The target is an RsiG-like domain-containing protein from Actinomycetes.

Target sequence: MIEVRPGGRRRIDRVLSPEYTNEIEHRELRLVRQLRNEAAQEETDLSYLRRMLHARIDIVRAEQRRRHEDGSASVVHELVRILSDNAVGPATGSGRYQTTEPSRAQSHRRHEEALVSDVDLSDVMSLSAEKLDEALRAYTCEEDSVSRRRREVQEVVDRLNAEIARRYREGAASVDELLAAEQDEQ

Starting binder sequence: MSLESLPPAMPYLYSEYQYLRENPDDEDAKENFESLKETYFSMFESLIEFLEGNSFNSSEISIIFILALRLKEIAAFIQSFEERQERQ

A model of the two together, with the target as the first chain:
């Protein structure tokens, strides 16, 4: 599902292009850092998508287990476990729930529907066993594809980080040059 | 709290998430991100407490599955955004 298109304009097509890191040791540090940041953002986006696909797989599997074990209480336990499996740190603010912020919910509702998979999970308990199997297969296939691409992008990021580190270690870039490049990124 | 109070808050939380995802370099992105985390954590805690304290019929379970998926999406985004900030 994530297919790389040679000569394509999408960020993943550029990042995975052989030309992306071509002659990297001869390019100015500012450009090398820009390429690294672009590739790192792609890796982060693929990691997000991978985590989201895992969540969908977990939810489908929880419903399949509920049907075999005949218990809505076990689904609640599974959902609590799935939700609690996050590594999100605590908020730094008041910690109170706030609902008074400006709402763009209606303008974004169509985008929410586009972000949900090709399979509608809005009523998982009503899906046939065949539909659940289809969803599980589709999500698993997509997760495999995303994981492969994420590993490829990780290799590009690692190569770019290694070049930046080489320049710093060997005195190819000064602290002032590194600070100037970071300001351009801000 | 009732299940009905969770769905009205979710569109607001999801809207904050989508805006920040689409505008990560906005001048207010750091402030908006902290607001998103506060709202997410509050909603997460409320949902967990609600799940552990109640029994549900099938239509309520369906709504809970959607809420769980939405919260997992937002959690994944929060993790990505924190990783981006750490690269400074």

Every structure and every effect on binding described here comes from computational prediction, with nothing measured experimentally.

The first variant changes S to Q at position 15, in the binder's first helix, and predicted binding is unchanged. Neither side chain makes a steady contact with the target. The binder settles a little differently, and its R21 finds a salt bridge to target E113, but this brings no net benefit. The starting design remains the reference, the best design so far and the basis for comparison.

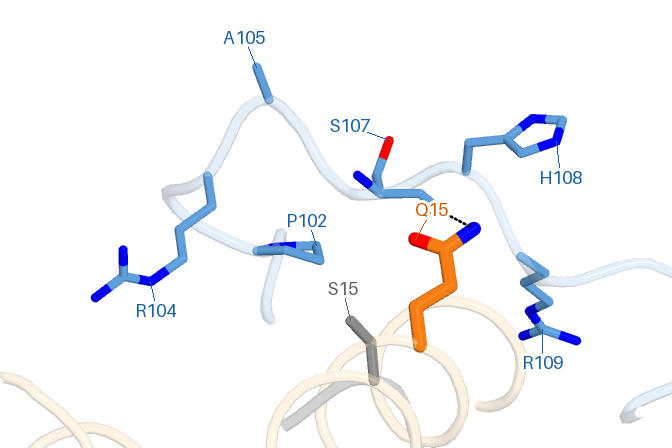
S to Q at position 15 near target R104, S107 and H108, with the old side chain gray, the new one orange and target residues blue. Here and below, any dashes link polar atoms that lie close in one sampled model; only those that persist from model to model count as bonds in the text.

Substituting E to P at position 73, in the third helix, is predicted to be damaging. The glutamate lies against target M52 and forms a salt bridge with target R56, whereas the proline variant cannot be placed reliably. Proline removes the charge and a backbone hydrogen bond donor, so either the lost bridge or a disturbed helix could be responsible. The binder keeps E73.

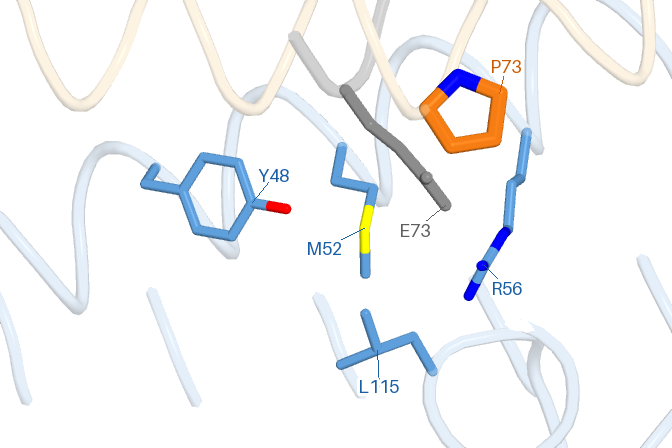
E to P at position 73, with target Y48, M52 and R56.

In the second helix, M to F at position 43 is predicted to be tolerated, without displacing the reference. Neither residue engages the target steadily, so the ring presumably has nothing to bury itself against. As the pose adjusts, binder F65 picks up target M125 and binder L47 lets go of target L83.

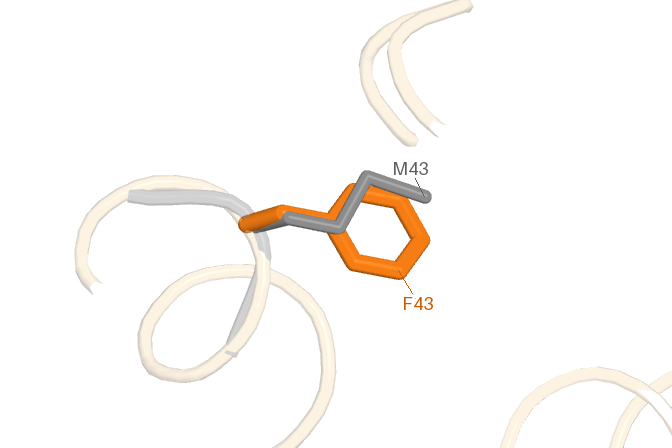
M to F at position 43, with no target residue near enough to be drawn.

With I to R at position 66, in the third helix, predicted binding is greatly improved. Isoleucine simply rests against S122 in a target loop; arginine keeps that contact and adds a hydrogen bond to the serine's backbone. The next target residue is the acidic D123, so a positive side chain plausibly suits this loop better than a hydrocarbon. The binder also shifts, bringing its F65 against target A62 and M125 and its S80 against target Y48. This variant becomes the reference.

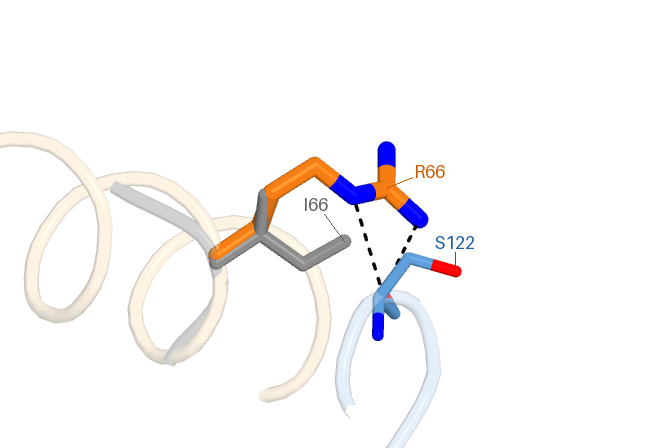
I to R at position 66, beside target S122.

Further along that helix, Q to K at position 79 leaves predicted binding unchanged. The glutamine hydrogen bonds to target R51 and to the backbone of target A87. Lysine gives up those bonds but lies along target R51, N86 and V88, and the added packing may make up the difference. Q79 stays in the reference.

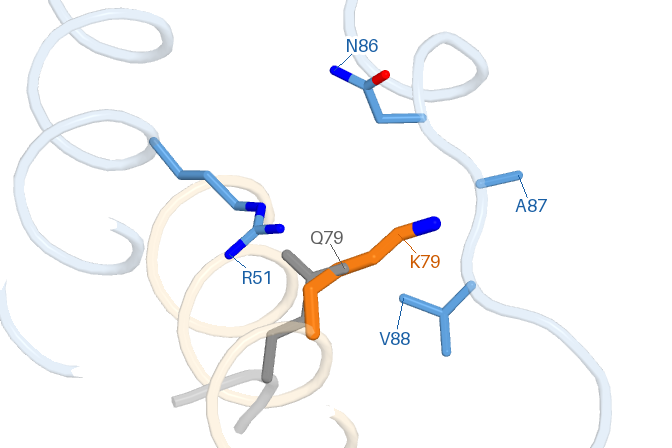
Q to K at position 79, among target R51, N86, A87 and V88.

Changing S to Y at position 62, early in the third helix, sharply reduces predicted binding. The small serine hydrogen bonds to target D123, and with tyrosine no convincing bound arrangement emerges. Tyrosine also has a hydroxyl, but carries it at the far end of a ring that is probably too large for this spot. The serine is retained.

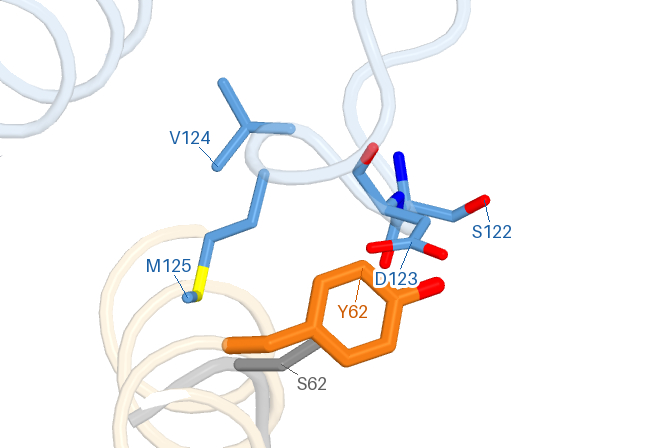
S to Y at position 62, facing target S122, D123, V124 and M125.

Back at the target's S122 loop, R to K at position 66 of the binder is predicted to be tolerated. Lysine still touches that serine but lacks arginine's hydrogen bond to its backbone, and the shifted pose brings binder R21 to target Y48. This suggests that the shared positive charge matters more than that particular bond. With nothing gained, the reference keeps arginine.

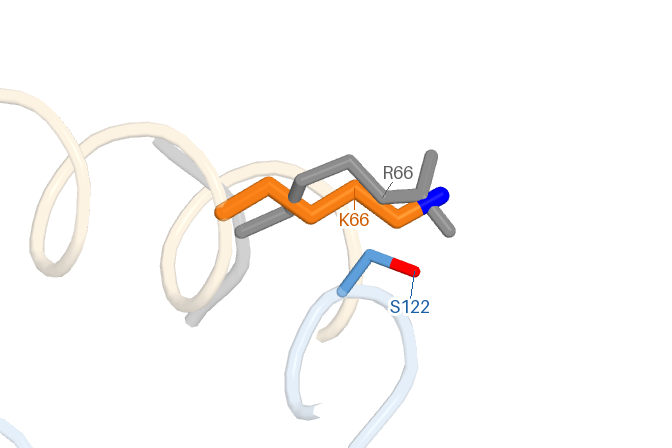
R to K at position 66, next to target S122.

The substitution S to R at position 80, late in the third helix, is predicted to be advantageous. Serine touches only target Y48, while the longer arginine also reaches target T44, in a stretch where target D45 may welcome a positive charge. The pose moves too: binder R87 gains a salt bridge to target E43, while binder Y17 and F77 lose their contacts with target Y48. The benefit may therefore be partly indirect. R80 is carried forward in the new reference.

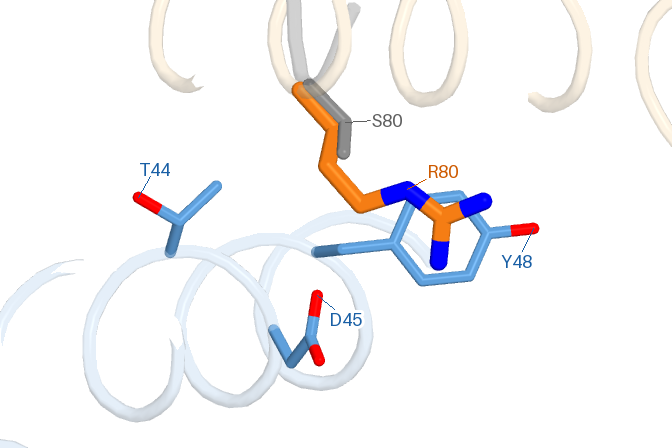
S to R at position 80, with target T44, D45 and Y48.

Predicted binding is greatly reduced by A to G at position 76, one helical turn earlier. The alanine nestles among target Y48, R51 and M52, and without its methyl group the binder finds no dependable position. Glycine likely costs both packing and helix stability, since its backbone is so flexible. A76 remains.

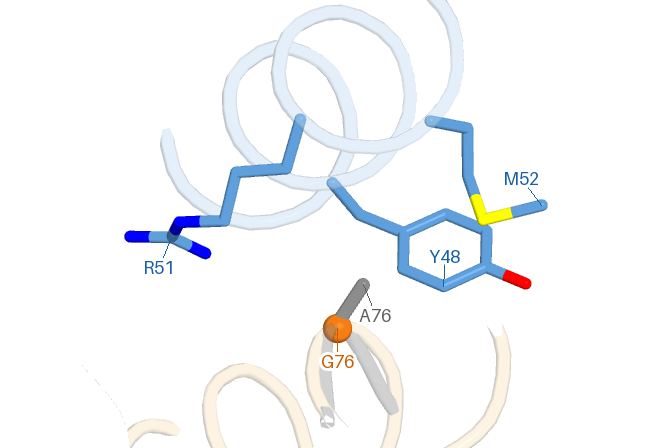
A to G at position 76, among target Y48, R51 and M52.

Exchanging R to Q at position 80 is predicted to be severely damaging, and the reference stands. Glutamine holds on to target Y48 but not T44, and binder F41 comes away from target P90 as the pose changes. A polar side chain is apparently not enough, although this variant cannot separate arginine's length from its charge.

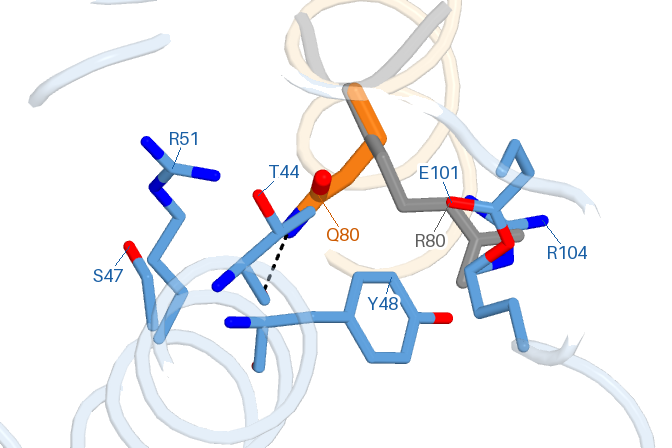
R to Q at position 80, near target T44, S47, Y48 and R51.

For E to L at position 45, in the second helix, predicted binding is reduced. Neither residue has a consistent partner on the target, so local contacts do not explain the result. The binder does move, and its S62 loses the hydrogen bond to target D123, which may be an indirect cost. The substitution is dropped.

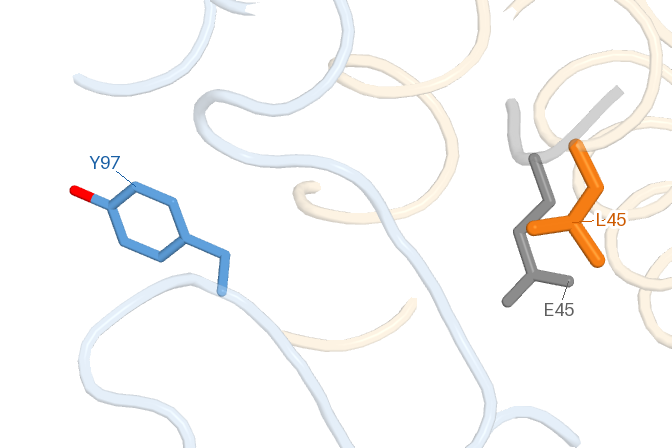
E to L at position 45, with target Y97.

A variant with S to W at position 62 shows much reduced predicted binding and is set aside. Tryptophan touches target M125, as the serine does in the current reference, but makes no hydrogen bond to target D123. Neighbouring binder I61 also parts from the target's R66. Together with the tyrosine result, this points to a site that favors a small hydrogen bond donor over a bulky ring.

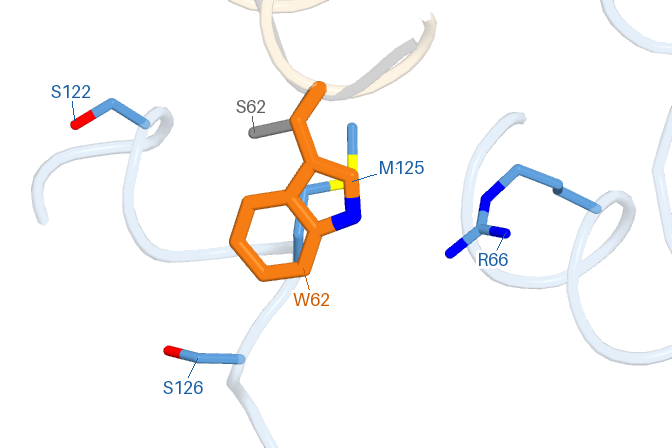
S to W at position 62, with target R66, S122, M125 and S126.

Taking R to I at position 80 strongly reduces predicted binding. Isoleucine sits against target S47, Y48 and R51 but leaves T44, and a new hydrogen bond from binder R84 to that threonine does not compensate. Hydrophobic packing seems a poor replacement for a long, positive side chain here, and arginine stays.

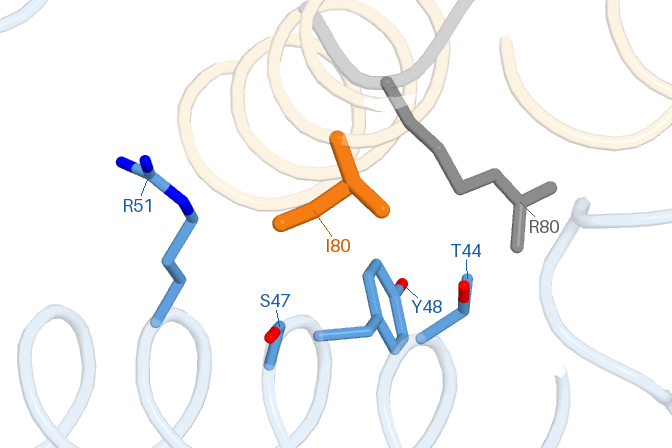
R to I at position 80, beside target T44, S47, Y48 and R51.

Near the end of the second helix, L to S at position 51 is predicted to be highly damaging. Leucine covers target V80, whereas serine only grazes target V76. A small polar residue probably leaves this hydrophobic face of the target helix poorly buried, even though binder I64 now meets target L79. The leucine is kept.

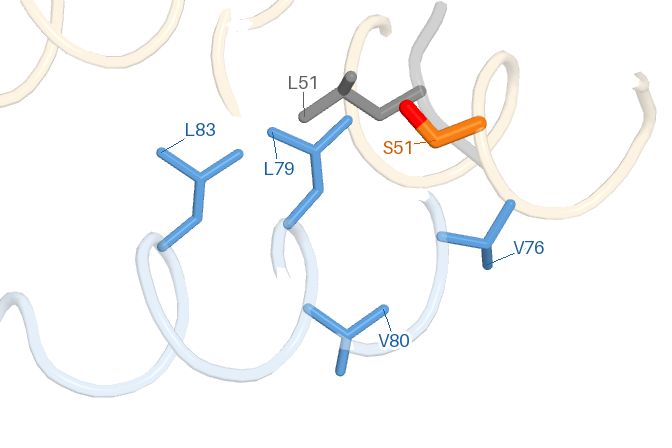
L to S at position 51, opposite target V76, L79, V80 and L83.

When the substitution is R to E at position 80, predicted binding is reduced by a wide margin. Glutamate touches target T44 and Y48 just as arginine does, but it puts a negative charge close to target D45. Because those packing partners survive, repulsion is a likely cause. The glutamine and isoleucine results also fit a preference for positive charge, and R80 remains.

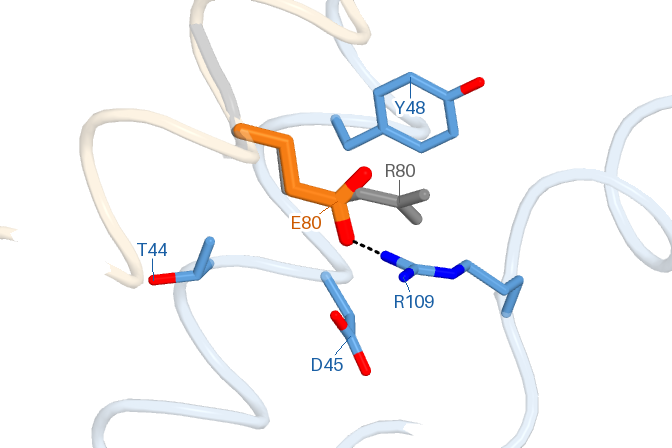
R to E at position 80, with target T44, D45, Y48 and R109.

Likewise, R to E at position 66 is predicted to be very damaging. In the current reference this arginine only brushes target S122 and D123, yet the glutamate variant has no well-defined placement at all. Electrostatics would account for the whole series at this position: near the aspartate, arginine and lysine do about equally well, while isoleucine and glutamate fall far behind. The reference is retained.

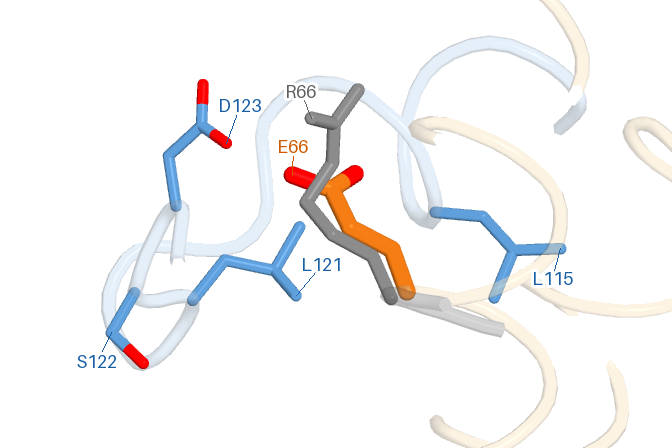
R to E at position 66, near target L121, S122 and D123.

With K to L at position 72, in the middle of the third helix, predicted binding is improved. The lysine lies against target A55, I82 and N86 and hydrogen bonds to the backbone of that isoleucine. Leucine loses the bond but keeps those neighbours and adds target I59 and L83. This largely hydrophobic site probably accepts leucine more readily than a charge that must shed water to enter. In the adjusted pose, binder L51 gains target V76 and binder L69 gains target L121, while binder L47 leaves target L83. The variant becomes the reference.

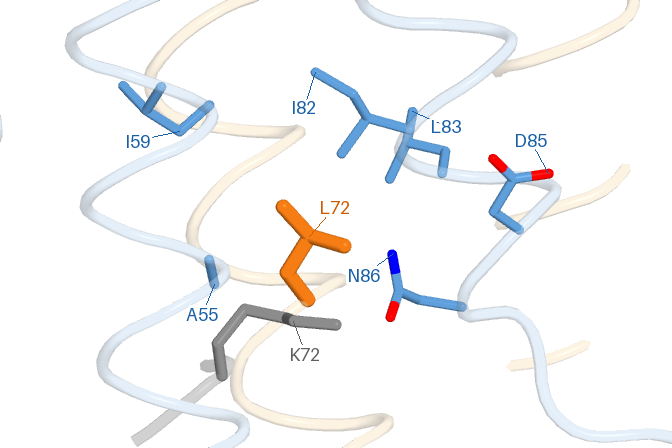
K to L at position 72, among target A55, I59, I82, L83 and N86.

The best design overall thus carries I to R at position 66, K to L at position 72 and S to R at position 80. Its interface is modelled with confidence, and its predicted binding is greatly improved over the start.

Final binder sequence: MSLESLPPAMPYLYSEYQYLRENPDDEDAKENFESLKETYFSMFESLIEFLEGNSFNSSEISIIFRLALRLLEIAAFIQRFEERQERQ

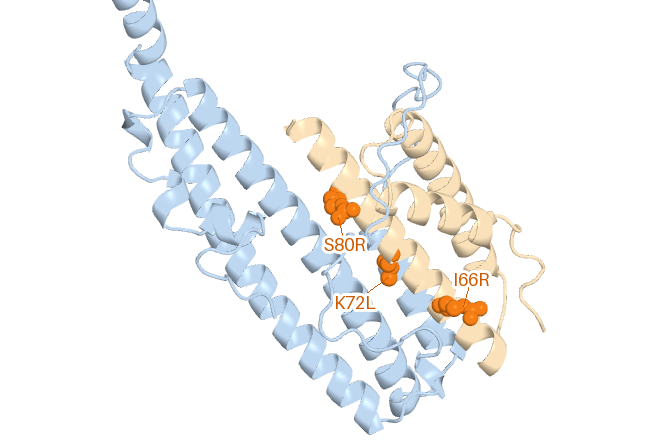
The whole final complex, with the target pale blue, the binder pale orange and the side chains that differ from the start as orange spheres.

For this target, the predictions favor a hydrophobic centre flanked by well-matched polar and charged residues. Binder F44, I48, L51, F56, F65, A68, L69, L71 and L72 cover the surface around target I59, V76, L79, V80 and L83. Of these, only positions 51 and 72 are tested, and leucine is preferred at both. Binder Y40, F41 and I78 extend the packing to the target loop from V88 to P90.

Along the binder's third helix, the favored choices are a small hydrogen bond donor at 62 for target D123, arginine or lysine at 66 beside the same loop, glutamate at 73 for target R56, alanine at 76 against target Y48 and M52, and arginine at 80 by target Y48 and D45. Binder E83, R84 and R87 add salt bridges to target R51, D45 and E43, respectively. Positions 15, 43 and 79 accept the substitutions tried, without benefit. The predictions disfavor aromatic bulk at 62, negative charge at 66 or 80, neutral replacements for R80, serine at 51, proline at 73 and glycine at 76. They also disfavor leucine at 45, so a position with no steady target contact is not necessarily free to change.